# Reading an antibody interface, one variant at a time

The starting design was an antibody Fv set against a largely helical face of a DUF1987 domain-containing protein from a Bacteroidota bacterium. All structures and binding changes described here came from a model's predictions, and none was measured in the lab.

Target sequence: MDIYHTEPSRHKPGFLLDPFKPCVRFYGNSFPEDAVSFFLPVIQWLKTFYEQCDIHLKKGNSLDVEFRLSYMNTSSQRAFLEIFSILKQIQQKGLTVAIRWYYEKGDSRMLECGQELSSIAGVEMQFYEEEE

Starting design: VH: DVQLQESGPSLVKPSQTLSLTCSVTGDSISRRRWSWIRKFPGNRLEYMGYVGLSGRTGYNPSLKSRISITRDTSKNQYYLDLNSVTTEDTATYYCANLGLNYWGQGTLVTVSA VL: DIVLTQSPATLSVTPGNSVSLSCRASQSLLIFAHWYQQKSHESPRLLIKAGSSLESGIPSRFSGSGSGTDFTLSINSVETEDFGMYFCQQYIFGLATFGGGTKLEIK

Predicted starting complex, target first:
């Protein structure tokens, strides 16, 4: 598995997929025109990580997942739910998955969005308020 | 430890407004989404709607013309108002946060003349 | 507007036997169906969250499975305290919906 990194654009989030630390990070704004095609590489990377995560179990590593989004639309929410379904499978293999949701101070909609994704997917998240 | 408690009348006449209060202790209501759910005598559950962190609401379309969910963050309470009730609104009403699995005990409201 | 259809409506079982309850969704829920038990005069009790995750304090004889539009709650070796109503539920898009329920009763 290789590091996969893409920079954010006006409509598409940036992401970092690192199989060595390991970590998964999303940042920026998420309203891609075709969310299915945009997130497919992330989903395939996570499925591969799921298949190979025994290495991290042996090392006592945890998968660190960070969200630093300023906006997401409904199609992105659906893609993230698919991502969370894979993260739950990784957890079920026994790997610790630490999920951190960062939101700007006063952004009650992004905080609510993270809470709702956590509720729907049944995953615990840590929420962090930022002063930007 | 979070606790939810429904309060309000147990008997409401047809055409009146059913008004319930949910009192929350152990958490601030401004930090969560809060819901109302009801159970009919035939054991069917119906999700009624929610009030979110910013005060935004979402309502079951079957109730949208009759339902209002509001909150008072200074009292740590949120409210259900259901207008123009009929005997078909007889149910046990629950306040809840579904994601954290918090439920009130439920309060039976009977609509009859 | 996601409809959840549960079957059967009533299931009679002798304690000690195993049962499966079905929930079908009108749209894909991925894996994110939730299961509740409700006994008379009690609040709904969450059993299974997000498809297959057993809620804390729920006996291991309960299990959830399925994905997409078809979900199953299984109870291995039914005990007398298990009789009551069972509901599947979803809330993927902000408004929750519940299935019509399955009544589990003693045969």
């Amino acid at each position: 598995m290789d590091i996969y990194h893409t920079e954010p654009s006006r409509h598409k989030p940036g992401f970092l997929l690192d199989p060595f630390k390991p970590c998964v990070r999303f940042y920026g704004n998420s309203f891609p025109e075709d969310a299915v095609s945009f997130f497919l590489p992330v989903i395939q990377w996570l499925k591969t990580f799921y298949e190979q995560c025994d290495i991290h179990l042996k090392k006592g590593n945890s998968l660190d997942v960070e969200f630093r989004l300023s906006y997401m639309n409904t199609s992105s929410q659906r893609a993230f739910l698919e991502i969370f379904s894979i993260l739950k499978q990784i957890q079920q293999k026994g790997l610790t998955v630490a999920i951190r949701w960062y939101y700007e101070k006063g952004d009650s909609r992004m905080l609510e969005c993270g809470q709702e994704l956590s509720s729907i997917a049944g995953v615990e998240m840590q929420f962090y308020e930022e002063e930007e | 430890d979070v606790q939810l408690q429904e309060s309000g009348p147990s008997l409401v006449k047809p055409s009146q407004t059913l008004s319930l209060t949910c009192s929350v202790t152990g958490d601030s209501i401004s930090r969560r989404r809060w819901s109302w759910i009801r159970k009919f005598p035939g054991n069917r559950l119906e999700y009624m709607g929610y009030v979110g962190l910013s005060g935004r609401t979402g309502y079951n379309p079957s109730l949208k013309s009759r339902i209002s969910i509001t909150r008072d963050t200074s009292k740590n309470q949120y409210y259900l108002d259901l207008n123009s009730v009929t005997t078909e609104d007889t149910a046990t009403y629950y306040c809840a946060n579904l994601g954290l699995n918090y439920w009130g005990q439920g309060t039976l409201v009977t609509v009859s003349a | 507007d996601i409809v959840l259809t549960q079957s059967p409506a009533t299931l009679s079982v002798t304690p000690g036997n195993s049962v499966s309850l079905s929930c079908r969704a009108s749209q894909s829920l991925l894996i994110f169906a939730h299961w509740y038990q409700q006994k008379s005069h009690e609040s709904p009790r969450l059993l299974i969250k997000a498809g297959s995750s057993l809620e804390s304090g729920i006996p291991s004889r309960f299990s959830g499975s399925g994905s997409g539009t078809d979900f199953t709650l299984s109870i291995n070796s039914v005990e007398t305290e298990d009789f009551g109503m069972y509901f599947c539920q979803q809330y993927i898009f902000g408004l929750a919906t519940f299935g019509g329920g399955t009544k589990l009763e003693i045969k």

Residues are numbered sequentially along each chain, without a standard antibody scheme. Heavy-chain R33 formed salt bridges with target E112 and E116, while heavy-chain L53 lay against target L111, E112 and Q115. Light-chain L30, I31 and F32 covered a neighboring patch that included target L81, S85, I120 and A121. Each variant was compared with the parent, the best design up to that point.

## The light-chain loops and their neighbors

Light-chain Y91->R, in CDR-L3, was predicted to weaken binding sharply. The tyrosine had rested against target S119 and I120 and hydrogen-bonded to the S119 backbone. The variant could not be placed reliably on the target, so its contacts were unknown. In these surroundings, a flexible, charged side chain may have been a poor replacement for the ring.

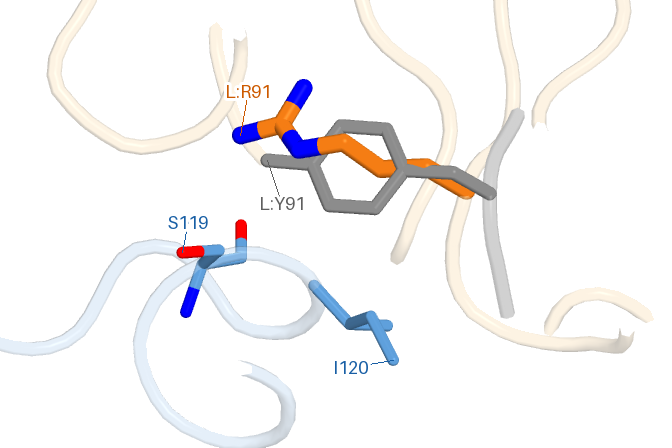
Light-chain Y91->R laid onto the parent's pose near target S119 and I120, with the old side chain gray, the new one orange and target residues blue. In every panel, a dashed line is a polar contact in that particular model; the text counts only contacts that most of the models share.

The next variant combined heavy-chain G99->N with light-chain L30->K, F32->M and Y91->I, and was much less likely to bind, by the model. In the parent, light-chain L30 had met target L81 and E82, and light-chain F32 had covered target L81, S85, I120 and A121. Heavy-chain G99 had only grazed target S119. No dependable pose emerged. Losing two aromatic rings could have been costly, but no single substitution could be blamed.

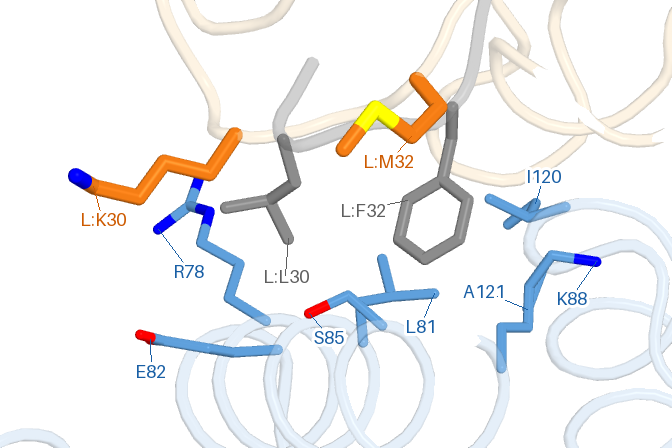
Light-chain F32->M and L30->K laid onto the parent's pose near target L81, E82, S85, I120 and A121.

Light-chain F93->Y was expected to reduce affinity greatly. The phenylalanine had leaned on target R78, and the variant's placement was uncertain. An added hydroxyl needs room and a polar partner, but the contacts did not explain so large an effect.

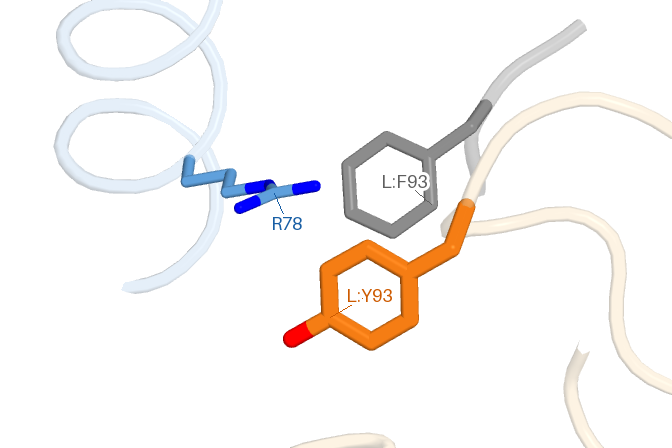
Light-chain F93->Y beside target R78.

With light-chain Y91->T, the complex was predicted to be strongly destabilized. The model found no convincing arrangement. Threonine retains a hydroxyl but is much shorter than tyrosine, and probably could not reach target S119 and I120 in the same way.

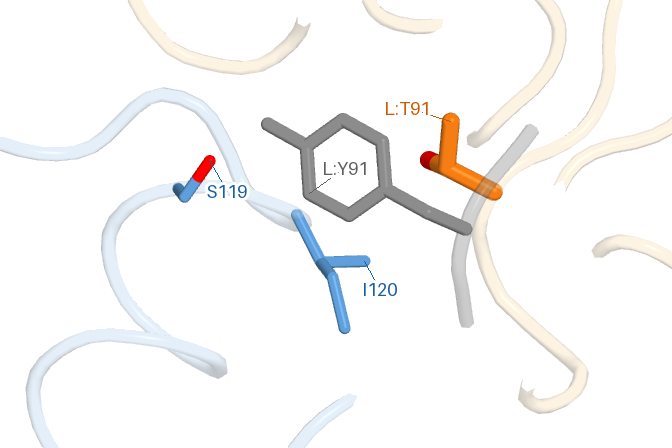
Light-chain Y91->T beside target S119 and I120.

## The heavy-chain loops and the rim

Heavy-chain G99->L, in CDR-H3, made binding far less likely, by the model. The glycine had sat just within reach of target S119, and the leucine variant had no trustworthy pose. A bulky, nonpolar side chain may have suited this polar spot poorly.

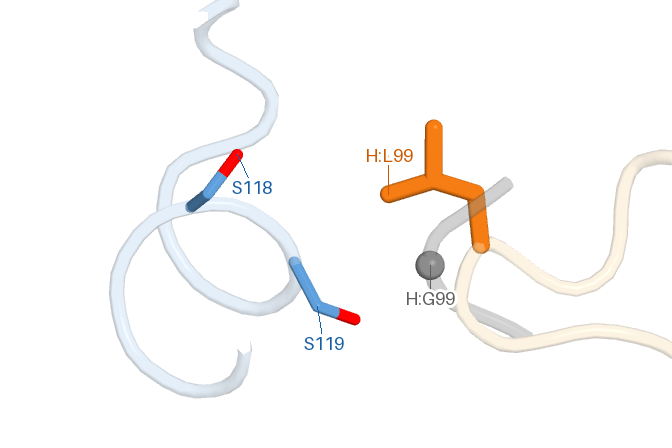
Heavy-chain G99->L beside target S118 and S119.

For heavy-chain S54->R, in CDR-H2, a large loss of affinity was expected. The serine had brushed target S108 and E112. Arginine might have paired with the glutamate, yet the model could not settle on a pose. Crowding was one possible cause, as was extra positive charge where heavy-chain R56 already lay close to target R109.

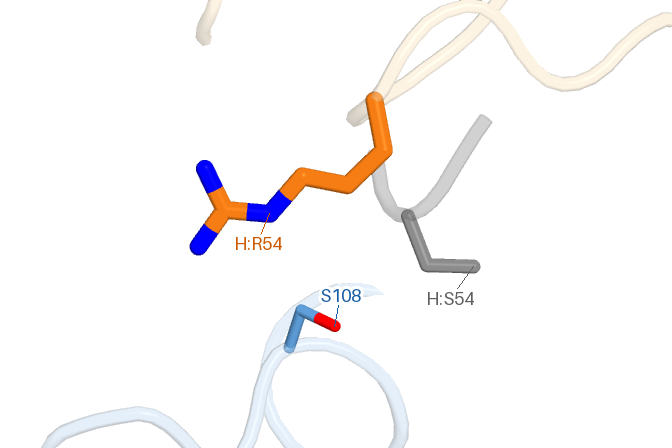
Heavy-chain S54->R beside target S108.

Light-chain S53->D, in CDR-L2, was predicted to strengthen binding. The serine's hydrogen bond to target K88 became a salt bridge, a plausible benefit of putting a carboxylate beside a lysine. Across the interface, heavy-chain L53 gained contact with target S108, and heavy-chain L98 with target Q115 and S119. This variant became the parent.

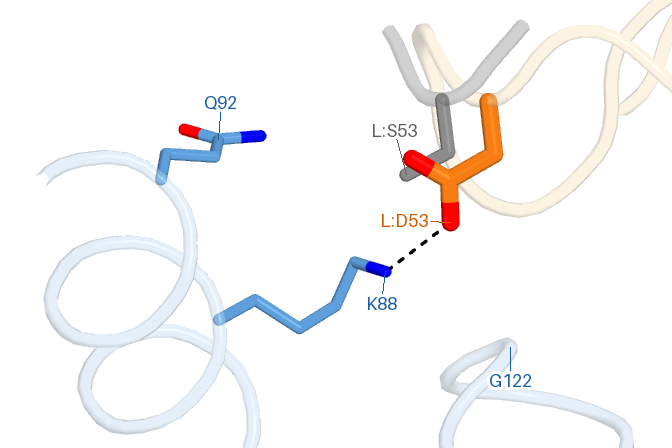
Light-chain S53->D with target K88, Q92 and G122.

Heavy-chain R32->I, in CDR-H1, was predicted to destabilize the complex. Both side chains made only glancing contact with target Q115. However, heavy-chain L98 lost its packing against target Q115 and S119, and light-chain Y91 lost its hydrogen bond to target S119. The arginine may therefore have helped indirectly, by positioning nearby loops.

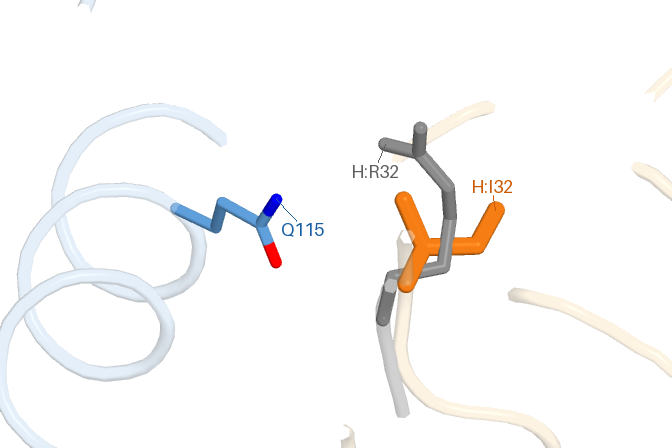
Heavy-chain R32->I beside target Q115.

The heavy-chain L98->Q variant was less likely to bind, by the model. Leucine had contacted both target Q115 and S119, whereas glutamine kept only Q115. The hydrogen bond from light-chain Y91 to target S119 also disappeared. Heavy-chain R56 gained contact with target R109, but this apparently did not offset the looser fit around S119.

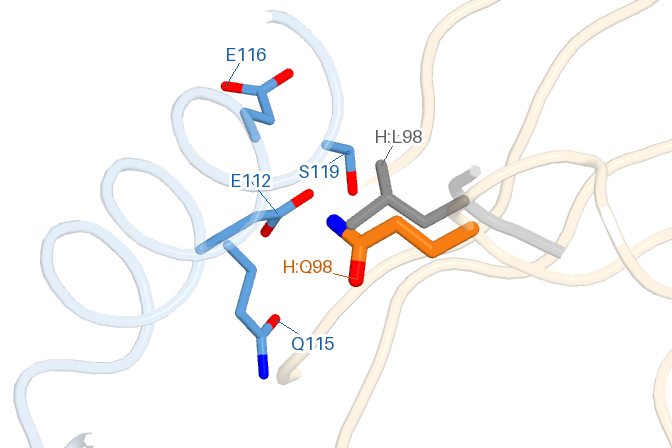
Heavy-chain L98->Q with target E112, Q115, E116 and S119.

## The hydrophobic patch and the acidic helix

Heavy-chain R33->V and L98->I, together with light-chain F32->K and I92->N, were expected to reduce affinity. The pose shifted. Heavy-chain V33 touched target E112 and made a backbone hydrogen bond to target Q115, but the salt bridges were gone, and heavy-chain I98 only skimmed the surface. Light-chain K32 left the hydrophobic patch for a faint contact with target Q92, and light-chain N92 held no steady contact. Light-chain I31 moved onto target I120 and A121. Lost charge pairing and lost packing could both have contributed.

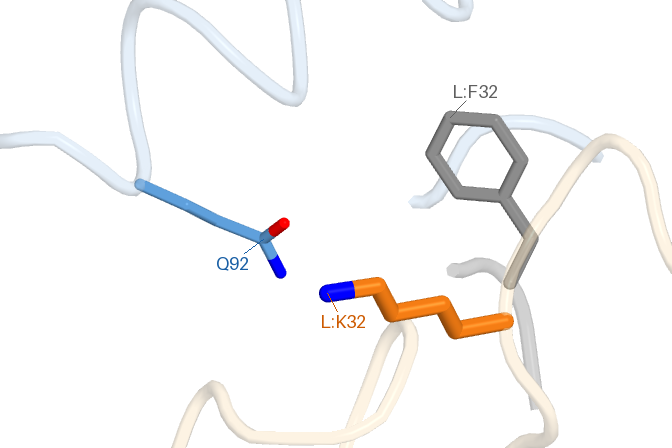
Light-chain F32->K near target Q92, with the old binder laid onto the new pose.

On its own, light-chain F32->L was predicted to weaken binding severely. In this parent the ring had spanned target L81, F84, S85, I120 and A121, and without it no reliable pose was found. Since leucine is also hydrophobic, the patch seemed to need the breadth of an aromatic ring as well.

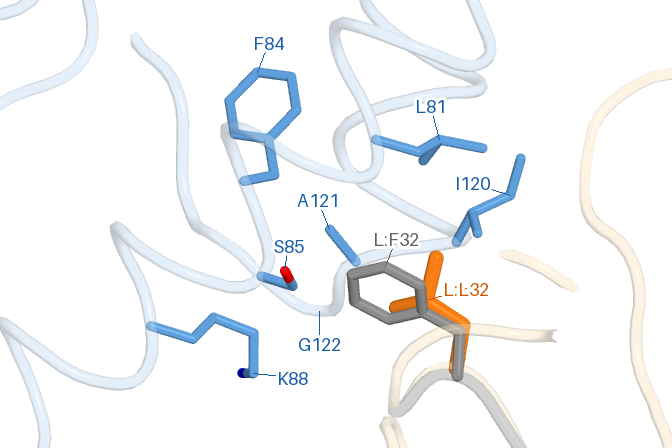
Light-chain F32->L laid onto the parent's pose near target L81, F84, S85, I120 and A121.

Light-chain I92->G was expected to enhance affinity. Isoleucine had pressed against target L81 and I120, while glycine hardly reached I120. Its neighbors rearranged: light-chain F93 gained contact with target L81, and light-chain Y91 hydrogen-bonded to target E116. The extra room or backbone freedom may have let CDR-L3 sit better, even though heavy-chain L53 and L98 gave up the packing they had gained earlier. The glycine was carried forward.

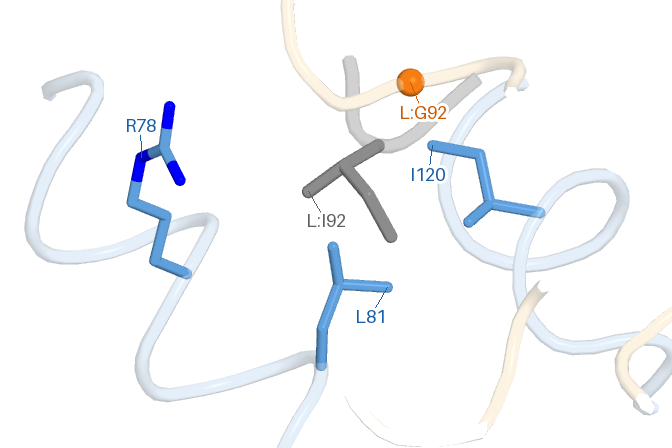
Light-chain I92->G with target R78, L81 and I120.

Light-chain G92->A was then predicted to destabilize the complex. Alanine restored packing against target I120, but light-chain Y91 switched its hydrogen bond from target E116 back to the S119 backbone. Even a methyl group seemed to restrict the loop, so more contact at one position did not mean a better interface.

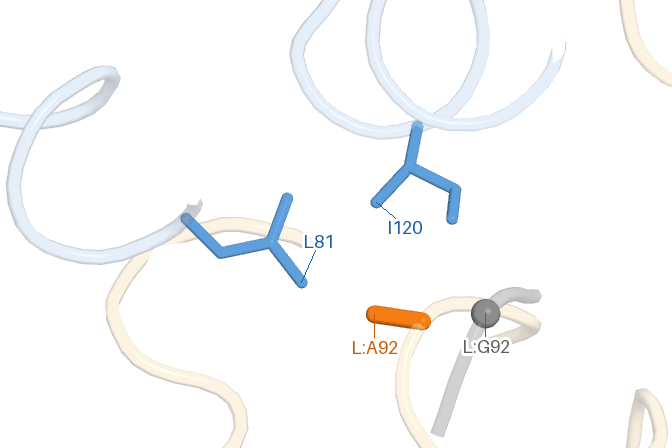
Light-chain G92->A beside target L81 and I120.

Light-chain Y91->R, tried again on this parent, was much less likely to bind, by the model. Here the tyrosine had contacted target E116, S119 and I120. Despite the nearby glutamate, the arginine variant lacked a credible pose, suggesting that an available opposite charge was not enough.

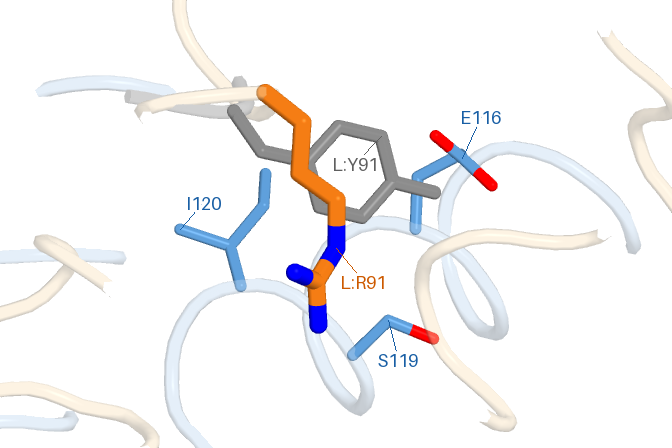
Light-chain Y91->R laid onto the parent's pose near target E116, S119 and I120.

Heavy-chain R33->K was predicted to weaken binding. Arginine had bridged target E112 and E116, but lysine paired only with E116. The charge was unchanged, so the difference probably lay in arginine's broad guanidinium group, which could reach both glutamates.

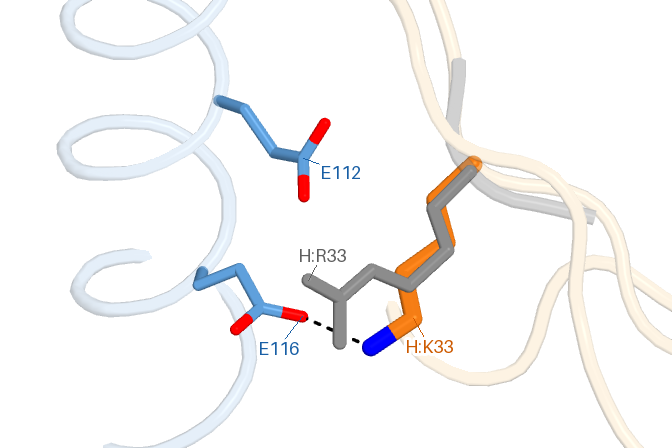
Heavy-chain R33->K with target E112 and E116.

## Where the two chains meet

Heavy-chain G99->N, combined with light-chain F32->Y, E55->M and Y91->R, was predicted to stabilize the complex. Heavy-chain N99 hydrogen-bonded to target E116 and S119, where glycine had offered almost nothing. Light-chain Y32 kept a ring against target L81, I120 and A121 and added hydrogen bonds to the backbone at target L81 and S85. Light-chain R91 lost the tyrosine's bond to target E116, but bonded to S119 and lay against I120. Light-chain position 55 had no steady target contact before or after.

All four substitutions entered the parent, and none could be credited individually. Arginine at light-chain 91 had twice fared badly alone, and asparagine at heavy-chain 99 had appeared in an unfavorable combination, so their value probably depended on their neighbors.

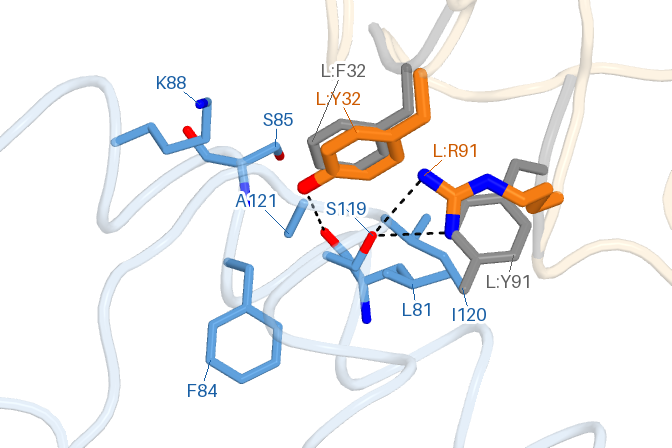
Light-chain F32->Y and Y91->R with target L81, S85, S119, I120 and A121.

Light-chain R91->M was expected to reduce affinity. Methionine lay against target S119 and I120 but lost the hydrogen bond to S119. In this setting, the position seemed to need a polar tip as well as a long side chain.

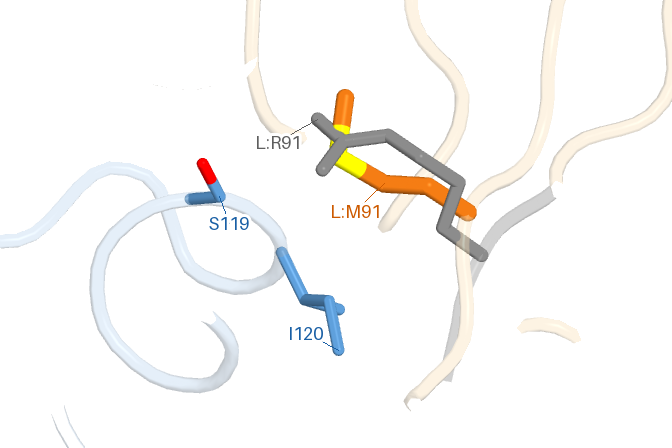
Light-chain R91->M beside target S119 and I120.

## What the target favors

The best design carried heavy-chain G99->N and light-chain F32->Y, S53->D, E55->M, Y91->R and I92->G. It was predicted to bind much more strongly than the starting design, and its interface was modelled with confidence.

Final design: VH: DVQLQESGPSLVKPSQTLSLTCSVTGDSISRRRWSWIRKFPGNRLEYMGYVGLSGRTGYNPSLKSRISITRDTSKNQYYLDLNSVTTEDTATYYCANLNLNYWGQGTLVTVSA VL: DIVLTQSPATLSVTPGNSVSLSCRASQSLLIYAHWYQQKSHESPRLLIKAGSDLMSGIPSRFSGSGSGTDFTLSINSVETEDFGMYFCQQRGFGLATFGGGTKLEIK

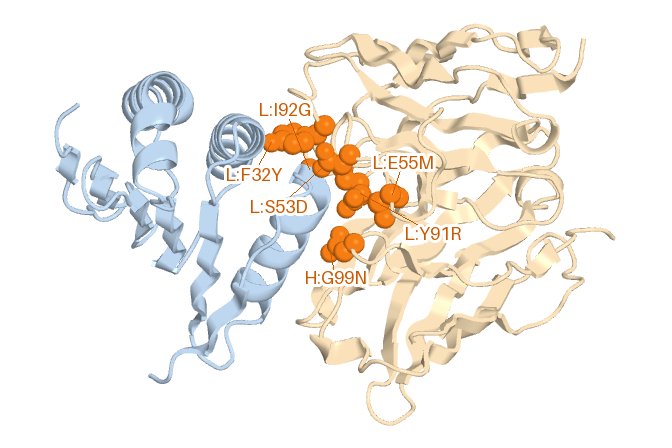
The final complex, with the target pale blue, the binder pale orange and side chains that differ from the start as orange spheres.

The predictions favored an aromatic ring at light-chain 32 over target L81, I120 and A121, with phenylalanine at light-chain 93 against target R78 and L81. They favored matched charges on either side: aspartate at light-chain 53 for target K88, and arginine at heavy-chain 33 for target E112 and E116. Around target S119, they favored a long hydrogen-bonding side chain at light-chain 91 and glycine at light-chain 92. Arginine suited position 91 only in the combination that included heavy-chain N99 and light-chain Y32.

The predictions disfavored replacing the ring at light-chain 32 with leucine, adding a hydroxyl at light-chain 93, and putting a short or nonpolar side chain at light-chain 91. On the heavy chain, they favored keeping R32 and L98, and avoiding lysine at 33, arginine at 54 and leucine at 99.